Client: How can a binder grip a site where hydrophobic patches lie among arginines and lysines? My target is an HTH hxlR-type domain-containing protein from the Patescibacteria group.

Target sequence: MLRTGSQRKKLCPECPVARVADLFGDPCTLLIMRDLLTRPRRFRDMEDSLGGMSPRTLTNKLKNLEKEDLVTRKHFKKPVRFHYELTPKGAAFQKVVDAMRGYGKRYL

Starting 80-residue minibinder: GIHEPGFSLEARIFASMFLDRFLEEAEAIRRRAGSRAEFLRETRRLADAFLASVRREDPEAYEVFRSYVEEFERQEAEAQ

A model of the two together, with the target as the first chain:
Amino acid sequence: MLRTGSQRKKLCPECPVARVADLFGDPCTLLIMRDLLTRPRRFRDMEDSLGGMSPRTLTNKLKNLEKEDLVTRKHFKKPVRFHYELTPKGAAFQKVVDAMRGYGKRYL
Amino acid sequence: GIHEPGFSLEARIFASMFLDRFLEEAEAIRRRAGSRAEFLRETRRLADAFLASVRREDPEAYEVFRSYVEEFERQEAEAQ
Repeated sequence: MLRTGSQRKKLCPECPVARVADLFGDPCTLLIMRDLLTRPRRFRDMEDSLGGMSPRTLTNKLKNLEKEDLVTRKHFKKPVRFHYELTPKGAAFQKVVDAMRGYGKRYL
Repeated sequence: GIHEPGFSLEARIFASMFLDRFLEEAEAIRRRAGSRAEFLRETRRLADAFLASVRREDPEAYEVFRSYVEEFERQEAEAQ
């Protein structure tokens, strides 16, 4: 049973694991972080990798990640285009994804 | 330009999605066009179709996307 975002924040203000879950507690956000930890990605790259997620949903996830200072849009001039990459705060999530990968390989 | 400070972050991100799709199709046109003139004509047609589609789906994203298309066309004109 999932709590609302507001309820999650209120219930566990002093629990670091809960705060991480509040930011990354859905499969799509975790996979976006996984992808961006390997290299910067276009919107299209993440759309392809995440299969089944609507463009509007992916847009909302990226918007929230930018608002939380985890992801930034990098502008490229020729041709005009944008990639998404991790901020230093977002990149610090690397060890968490590594542990998840290790757990998945061993037990799932 | 490409900076649209009066538009929501959501619209800018969504417009970027359309830009990715537009650029993919424009590159396909580049590979098959027999001349620069043909390339410019076909990408104008492509741009018009994308602009109409984005306008129907999301008017705020349309304004942002339009600025991206304008910059693309400016860059292609400068390339010769």

Consultant: It has to cover the nonpolar surface while accommodating the positive charge. The binder's first helix sets I13 and F14 against the target's helices, and its acidic E10 and E24 pair with target R56 and R44. Every structure and outcome here is computed, with nothing measured.

Client: What does M17H do in that first helix?

Consultant: The mutant ranks better and becomes the working design. Histidine keeps methionine's contacts with target F43 and P55 and adds a hydrogen bond to target E47, which probably accounts for the gain.

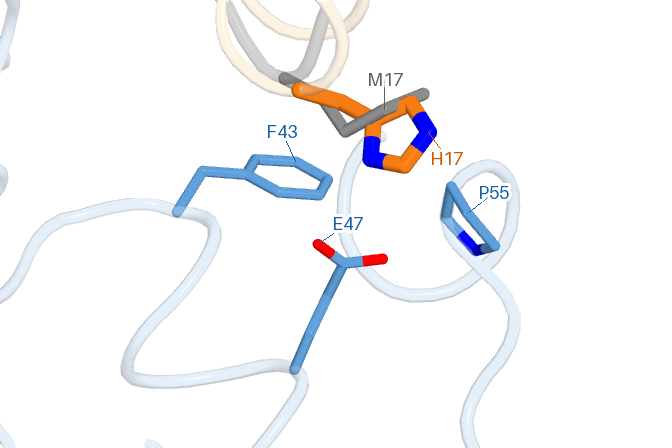
M17H beside target F43, E47 and P55, with the old side chain gray, the new one orange and the target's residues blue. Only one of the repeated predictions is pictured each time, with dashes for its possible hydrogen bonds; a bond that most other predictions lack is treated as absent in the text.

Client: And R12Y+S16H+H17A, along the same helix?

Consultant: The predicted effect is negative. Binder positions 12 and 16 lose their hydrogen bonds to target R73, although H16 rests against it. A17 gives up target P55 and E47, and binder I2 loses its contacts. Any of these losses could contribute.

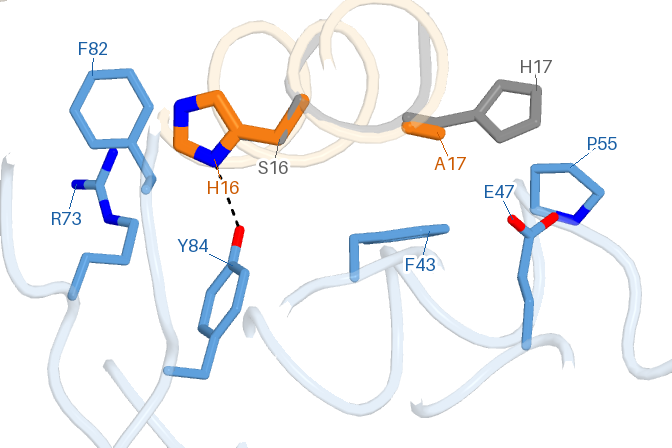
S16H and H17A with target F43, E47, P55, R73, F82 and Y84.

Client: What about R21E+D58E+F72M, in the first helix, a loop and the third helix?

Consultant: It ranks far worse. E21 turns a repulsion with target R44 into a salt bridge, but lies near the target's acidic E47, whose hydrogen bond to binder H17 disappears. That may be the cost, since E58 still pairs with target R56 and M72 covers target V80 more fully, but no substitution is isolated.

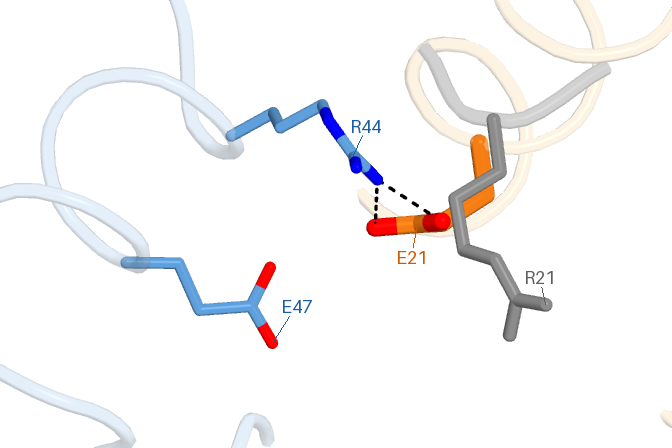
R21E with target R44 and E47.

Client: How does E24D fare in the first helix?

Consultant: The ranking is about the same, so E24 stays. The shorter acid keeps the salt bridges to target R42 and R44, suggesting that charge matters more than reach here.

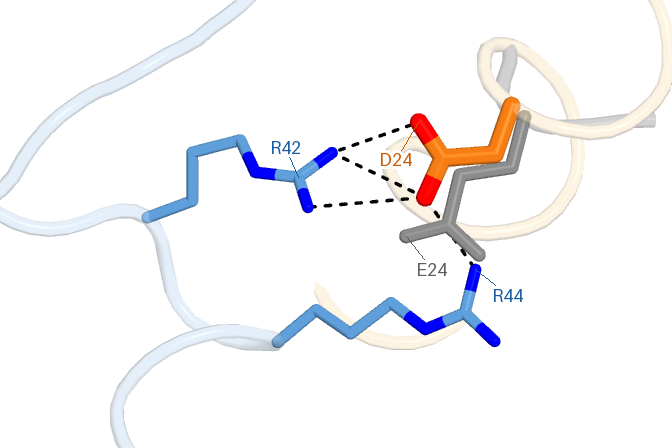
E24D with target R42 and R44.

Client: What happens with I2F, in the binder's opening loop?

Consultant: Predicted binding hardly changes. Isoleucine touches target H75, V80 and F82; phenylalanine keeps H75 and F82, and its extra bulk brings no evident benefit.

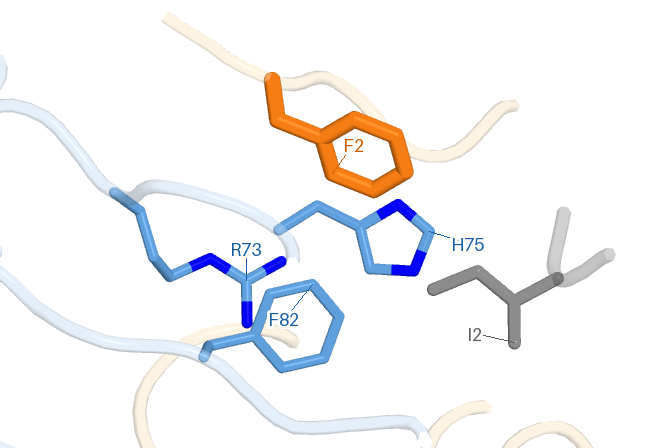
I2F near target R73, H75 and F82, with the old binder laid onto the new pose.

Client: And I2V?

Consultant: It also ranks about level, and I2 stays. Valine has no lasting contact with the target, so isoleucine's contacts there appear dispensable.

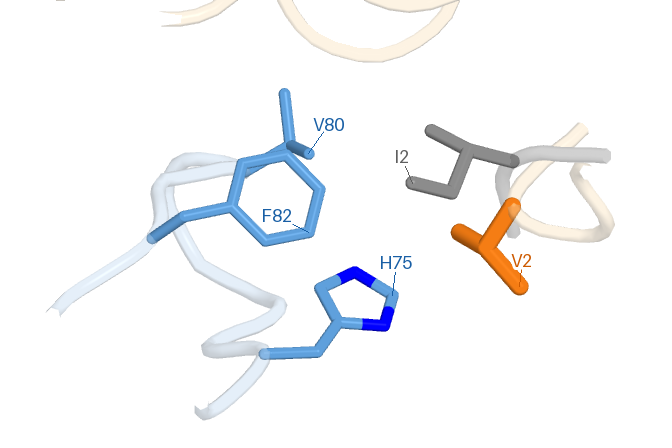
I2V with target H75, V80 and F82.

Client: What comes of H17G+L23N+L40R, across the first and second helices?

Consultant: This mutant is predicted to bind more tightly and becomes the working design. Where leucine only grazes a target loop, N23 lies against its P79 and hydrogen-bonds to the backbone of its V80. An amide suits exposed backbone, which may explain the gain, though the substitutions come together. G17 gives up histidine's contacts with target P55 and E47, and binder R40 stays off the interface.

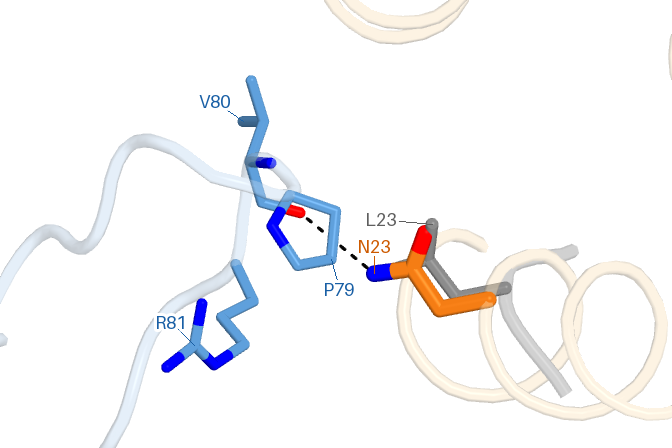
L23N with target P79, V80 and R81.

Client: How about I13R, in the first helix?

Consultant: It ranks far worse. Binder I13 sits in a largely hydrophobic pocket formed by target F43, T59, L62, K63 and Y84. With arginine, no reliable binding arrangement emerges. A long, positive side chain probably suits neither the pocket nor its lysine.

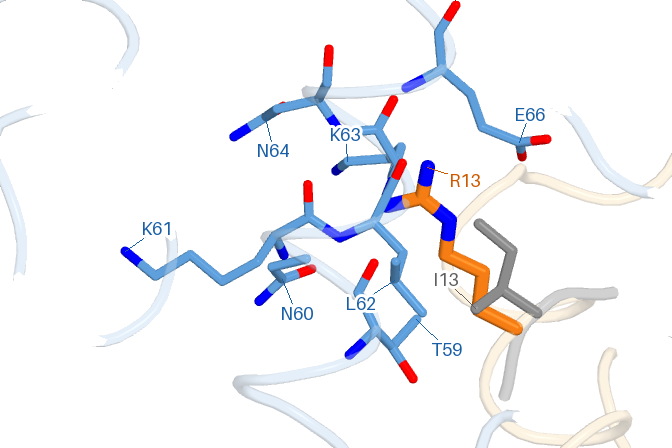
I13R laid onto the earlier design's pose, near target T59, L62, K63 and E66.

Client: What does D20E do, further along that helix?

Consultant: The modelled interaction gets much weaker. Aspartate hydrogen-bonds to the backbone of target F43 and R44, while glutamate only leans on target R42. The charge is unchanged, so the extra methylene probably puts the carboxylate out of position for those bonds.

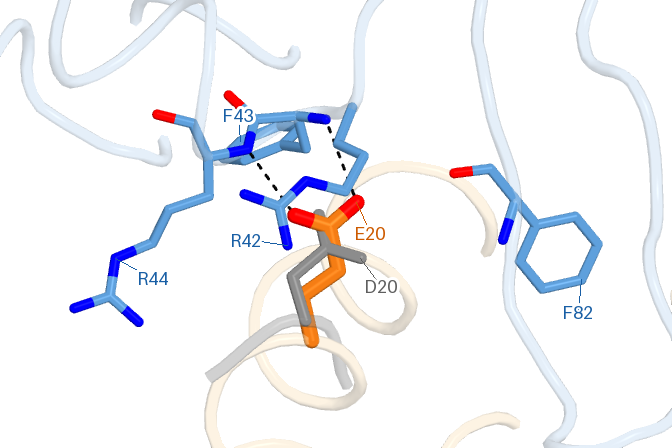
D20E with target R42, F43 and R44.

Client: And L9W+D20W+R21A, all in the first helix?

Consultant: It is expected to be a far weaker binder, and it has no dependable placement on the target. In the working design, L9 touches target K63 and E66, and R21 pairs with target E47. Tryptophan cannot reproduce binder D20's bonds to the target backbone, a plausible cause, but the other substitutions may contribute.

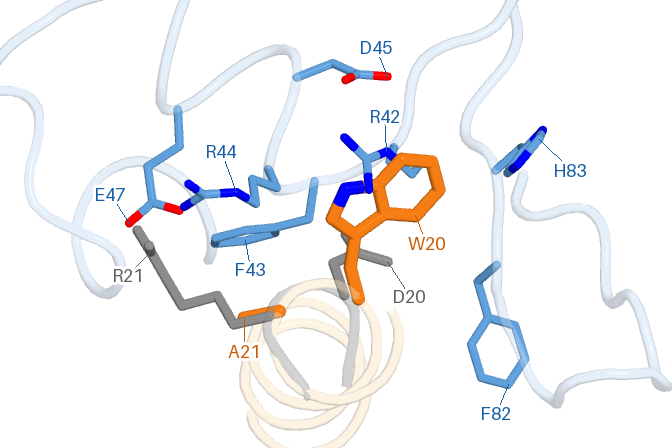
D20W and R21A laid onto the earlier design's pose, near target R42, F43, R44 and E47.

Client: What is the effect of I13T?

Consultant: The predicted effect is strongly negative. Threonine still touches target F43, T59 and L62 but no longer reaches K63 or Y84. Being smaller and more polar than isoleucine, it likely leaves the pocket underfilled.

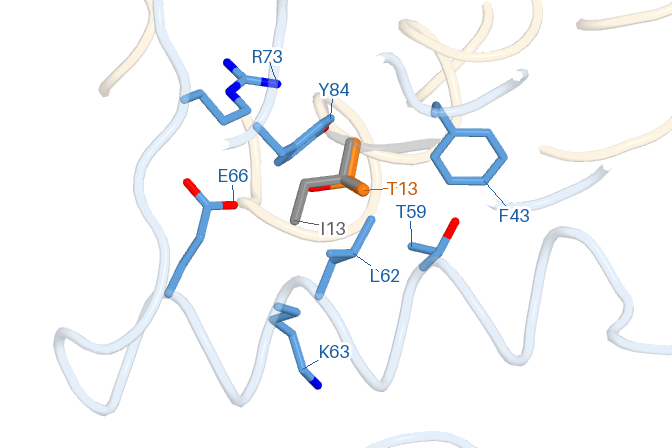
I13T with target F43, T59, L62, K63 and Y84.

Client: How does I13V+F14R+D20L compare?

Consultant: It ranks far worse, with a complex too uncertain to read contacts from. Valine shrinks the pocket residue, and leucine cannot hydrogen-bond as aspartate does. Arginine replaces a ring lying against target P55, R56 and T59, and might repel R56. Their shares cannot be separated.

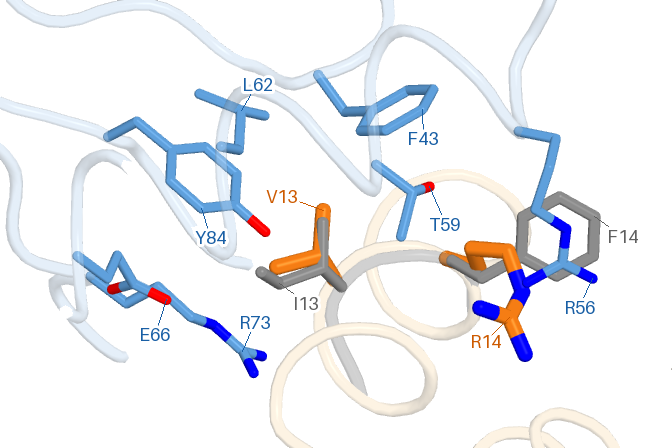
I13V and F14R laid onto the earlier design's pose, near target F43, R56, T59 and L62.

Client: And E10V+I13M+D20G, on the same helix?

Consultant: This mutant is predicted to bind much more weakly, and its position on the target is unresolved. It removes the acid that pairs with target R56 and K63, reshapes the pocket residue, and deletes the side chain that bonds to the backbone of target F43 and R44. Methionine itself cannot be judged from this.

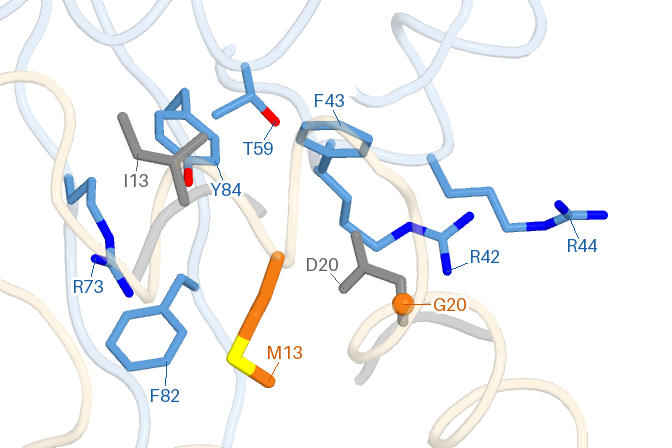
I13M and D20G laid onto the earlier design's pose, near target F43, R44, T59 and Y84.

Client: What about S16D+R36F+V54L, in the first and second helices?

Consultant: The modelled interaction gets stronger, making this the working design. D16 keeps serine's contact with target F82 and hydrogen bond to Y84, and adds contact with target F43 and a salt bridge to R73. Binder F36 and L54 make no stable target contact, so the new charge pair is the likeliest explanation, though it is not tested alone.

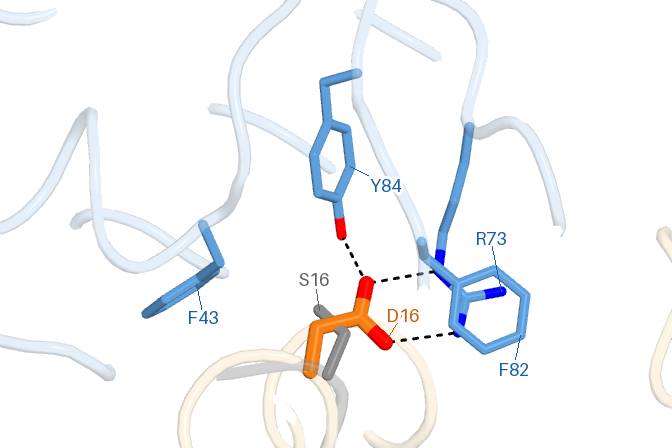
S16D with target F43, R73, F82 and Y84.

Client: How does D16P+G17H+Q75E do, in the first and third helices?

Consultant: It ranks worse. H17 regains target P55 and E47, and E75 trades a hydrogen bond to the backbone of target K77 for bonds to that of K78 and V80. But P16 loses aspartate's links to target R73 and Y84, and proline can distort a helix. Those costs may outweigh the added contacts.

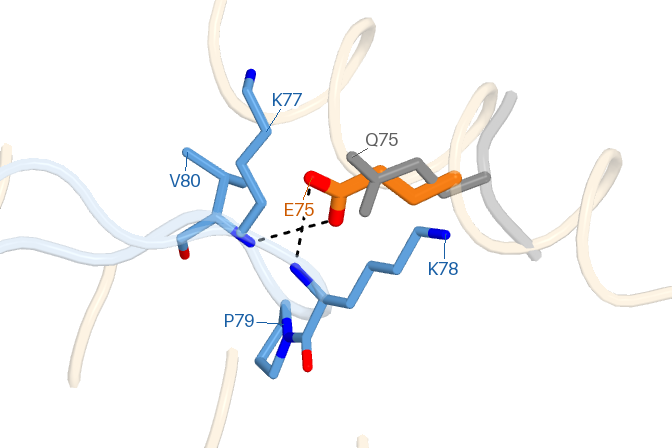
Q75E with target K77, K78, P79 and V80.

Client: What of R12I+I13L+L19V, in the first helix?

Consultant: It is expected to be a much weaker binder. L13 loses target F43 and T59, I12 loses the backbone hydrogen bond to target R73, and V19 withdraws from target F82 and only brushes V80. All the new residues are hydrophobic, which suggests that shape and reach matter too, though none can be singled out.

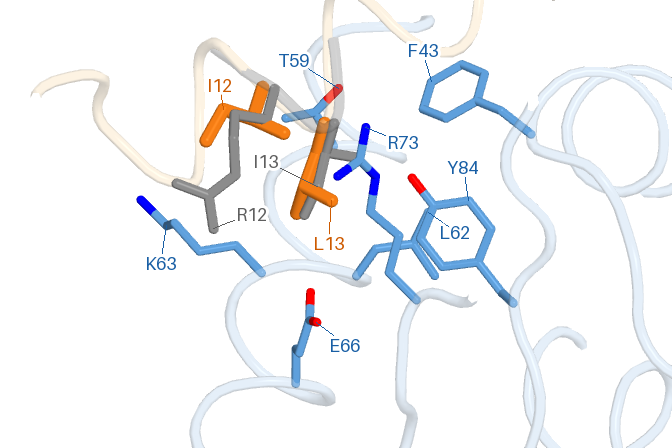
I13L and R12I with target F43, T59, L62, K63, R73 and Y84.

Client: What does I2Q do in the opening loop?

Consultant: The predicted effect is about neutral, so it is not kept. In this working design I2 only skims target H75, and glutamine finds no lasting partner, so there seems little to lose.

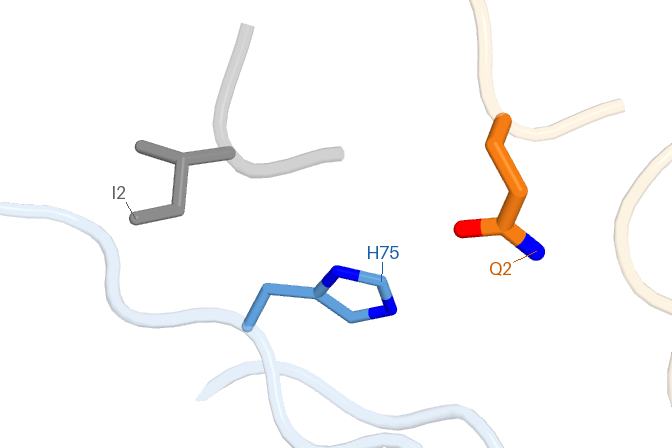
I2Q near target H75, with the old binder laid onto the new pose.

Client: And G1T+E24D+Y68M, in that loop and the first and third helices?

Consultant: It ranks about the same, leaving the working design unchanged. T1 loses a faint touch on target H75, D24 pairs with target R44 as well as R42, and M68 keeps target F82 but loses V80. These changes may be minor or may offset one another.

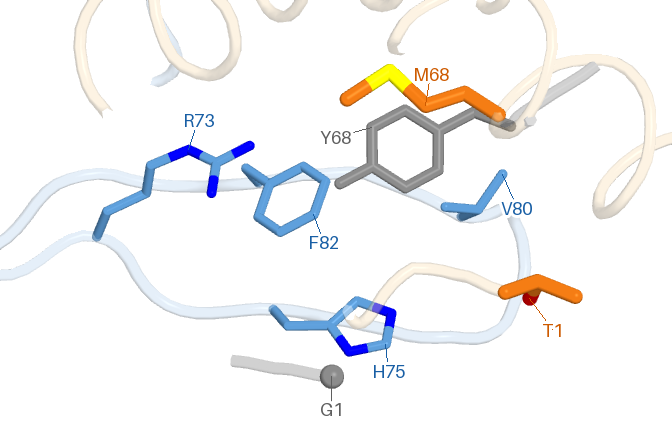
Y68M and G1T with target R73, H75, V80 and F82.

Client: What does I13R do with binder D16 in place?

Consultant: Again it ranks far worse. Isoleucine's fit among target F43, T59, L62, K63 and Y84 gives way to no trustworthy arrangement. The nearby acid apparently does not make arginine acceptable in this pocket.

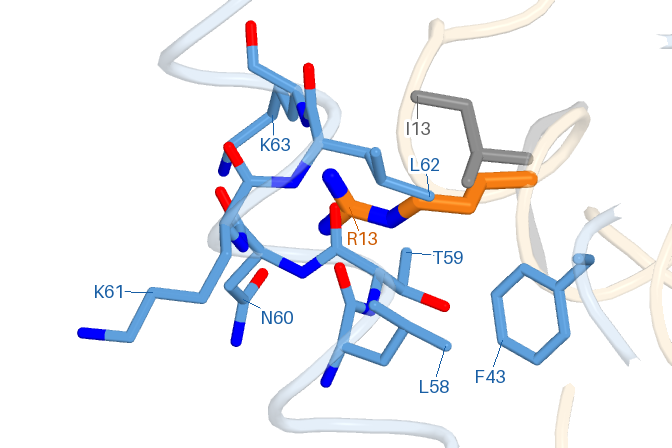
I13R laid onto the earlier design's pose, near target F43, T59, L62 and K63.

Client: Which design is best overall?

Consultant: The one carrying S16D+M17G+L23N+R36F+L40R+V54L. It ranks far better than the start, and its interface is predicted with confidence.

Its sequence: GIHEPGFSLEARIFADGFLDRFNEEAEAIRRRAGSFAEFRRETRRLADAFLASLRREDPEAYEVFRSYVEEFERQEAEAQ

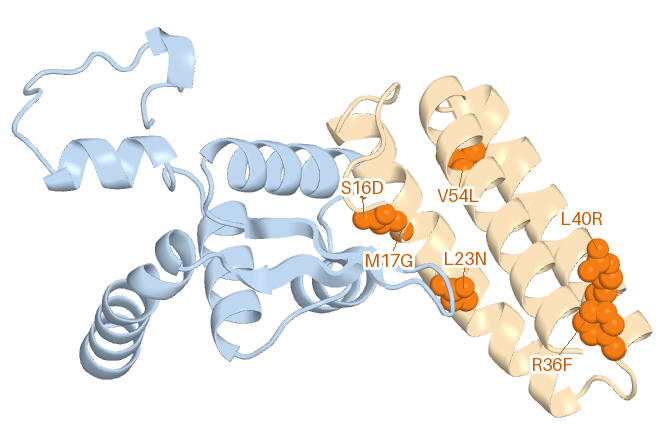
The whole final complex, with the target pale blue, the binder pale orange and the side chains that differ from the start as orange spheres.

Client: So what does this target want from a binder?

Consultant: The predictions favor a first helix anchored by I13, which fills the hydrophobic pocket, and D20, whose short acidic side chain meets the backbone of target F43 and R44. Single substitutions support both. On evidence from combined substitutions, they also favor aspartate at binder position 16, facing target R73, and asparagine at 23, facing the backbone of target V80.

Around these, the best design keeps hydrophobic L9, F14 and L19, and acidic E10, E24 and D58 opposite the target's basic residues. Binder position 2 is tolerant, and 24 accepts either acid. At 17, histidine ranks above methionine, yet the best design has glycine.

The predictions argue against arginine or threonine at binder position 13, against even glutamate at 20, and probably against proline at 16. Acids also seem to need careful placement: the site is rich in positive charge, but an acid at binder position 21 meets the target's own E47.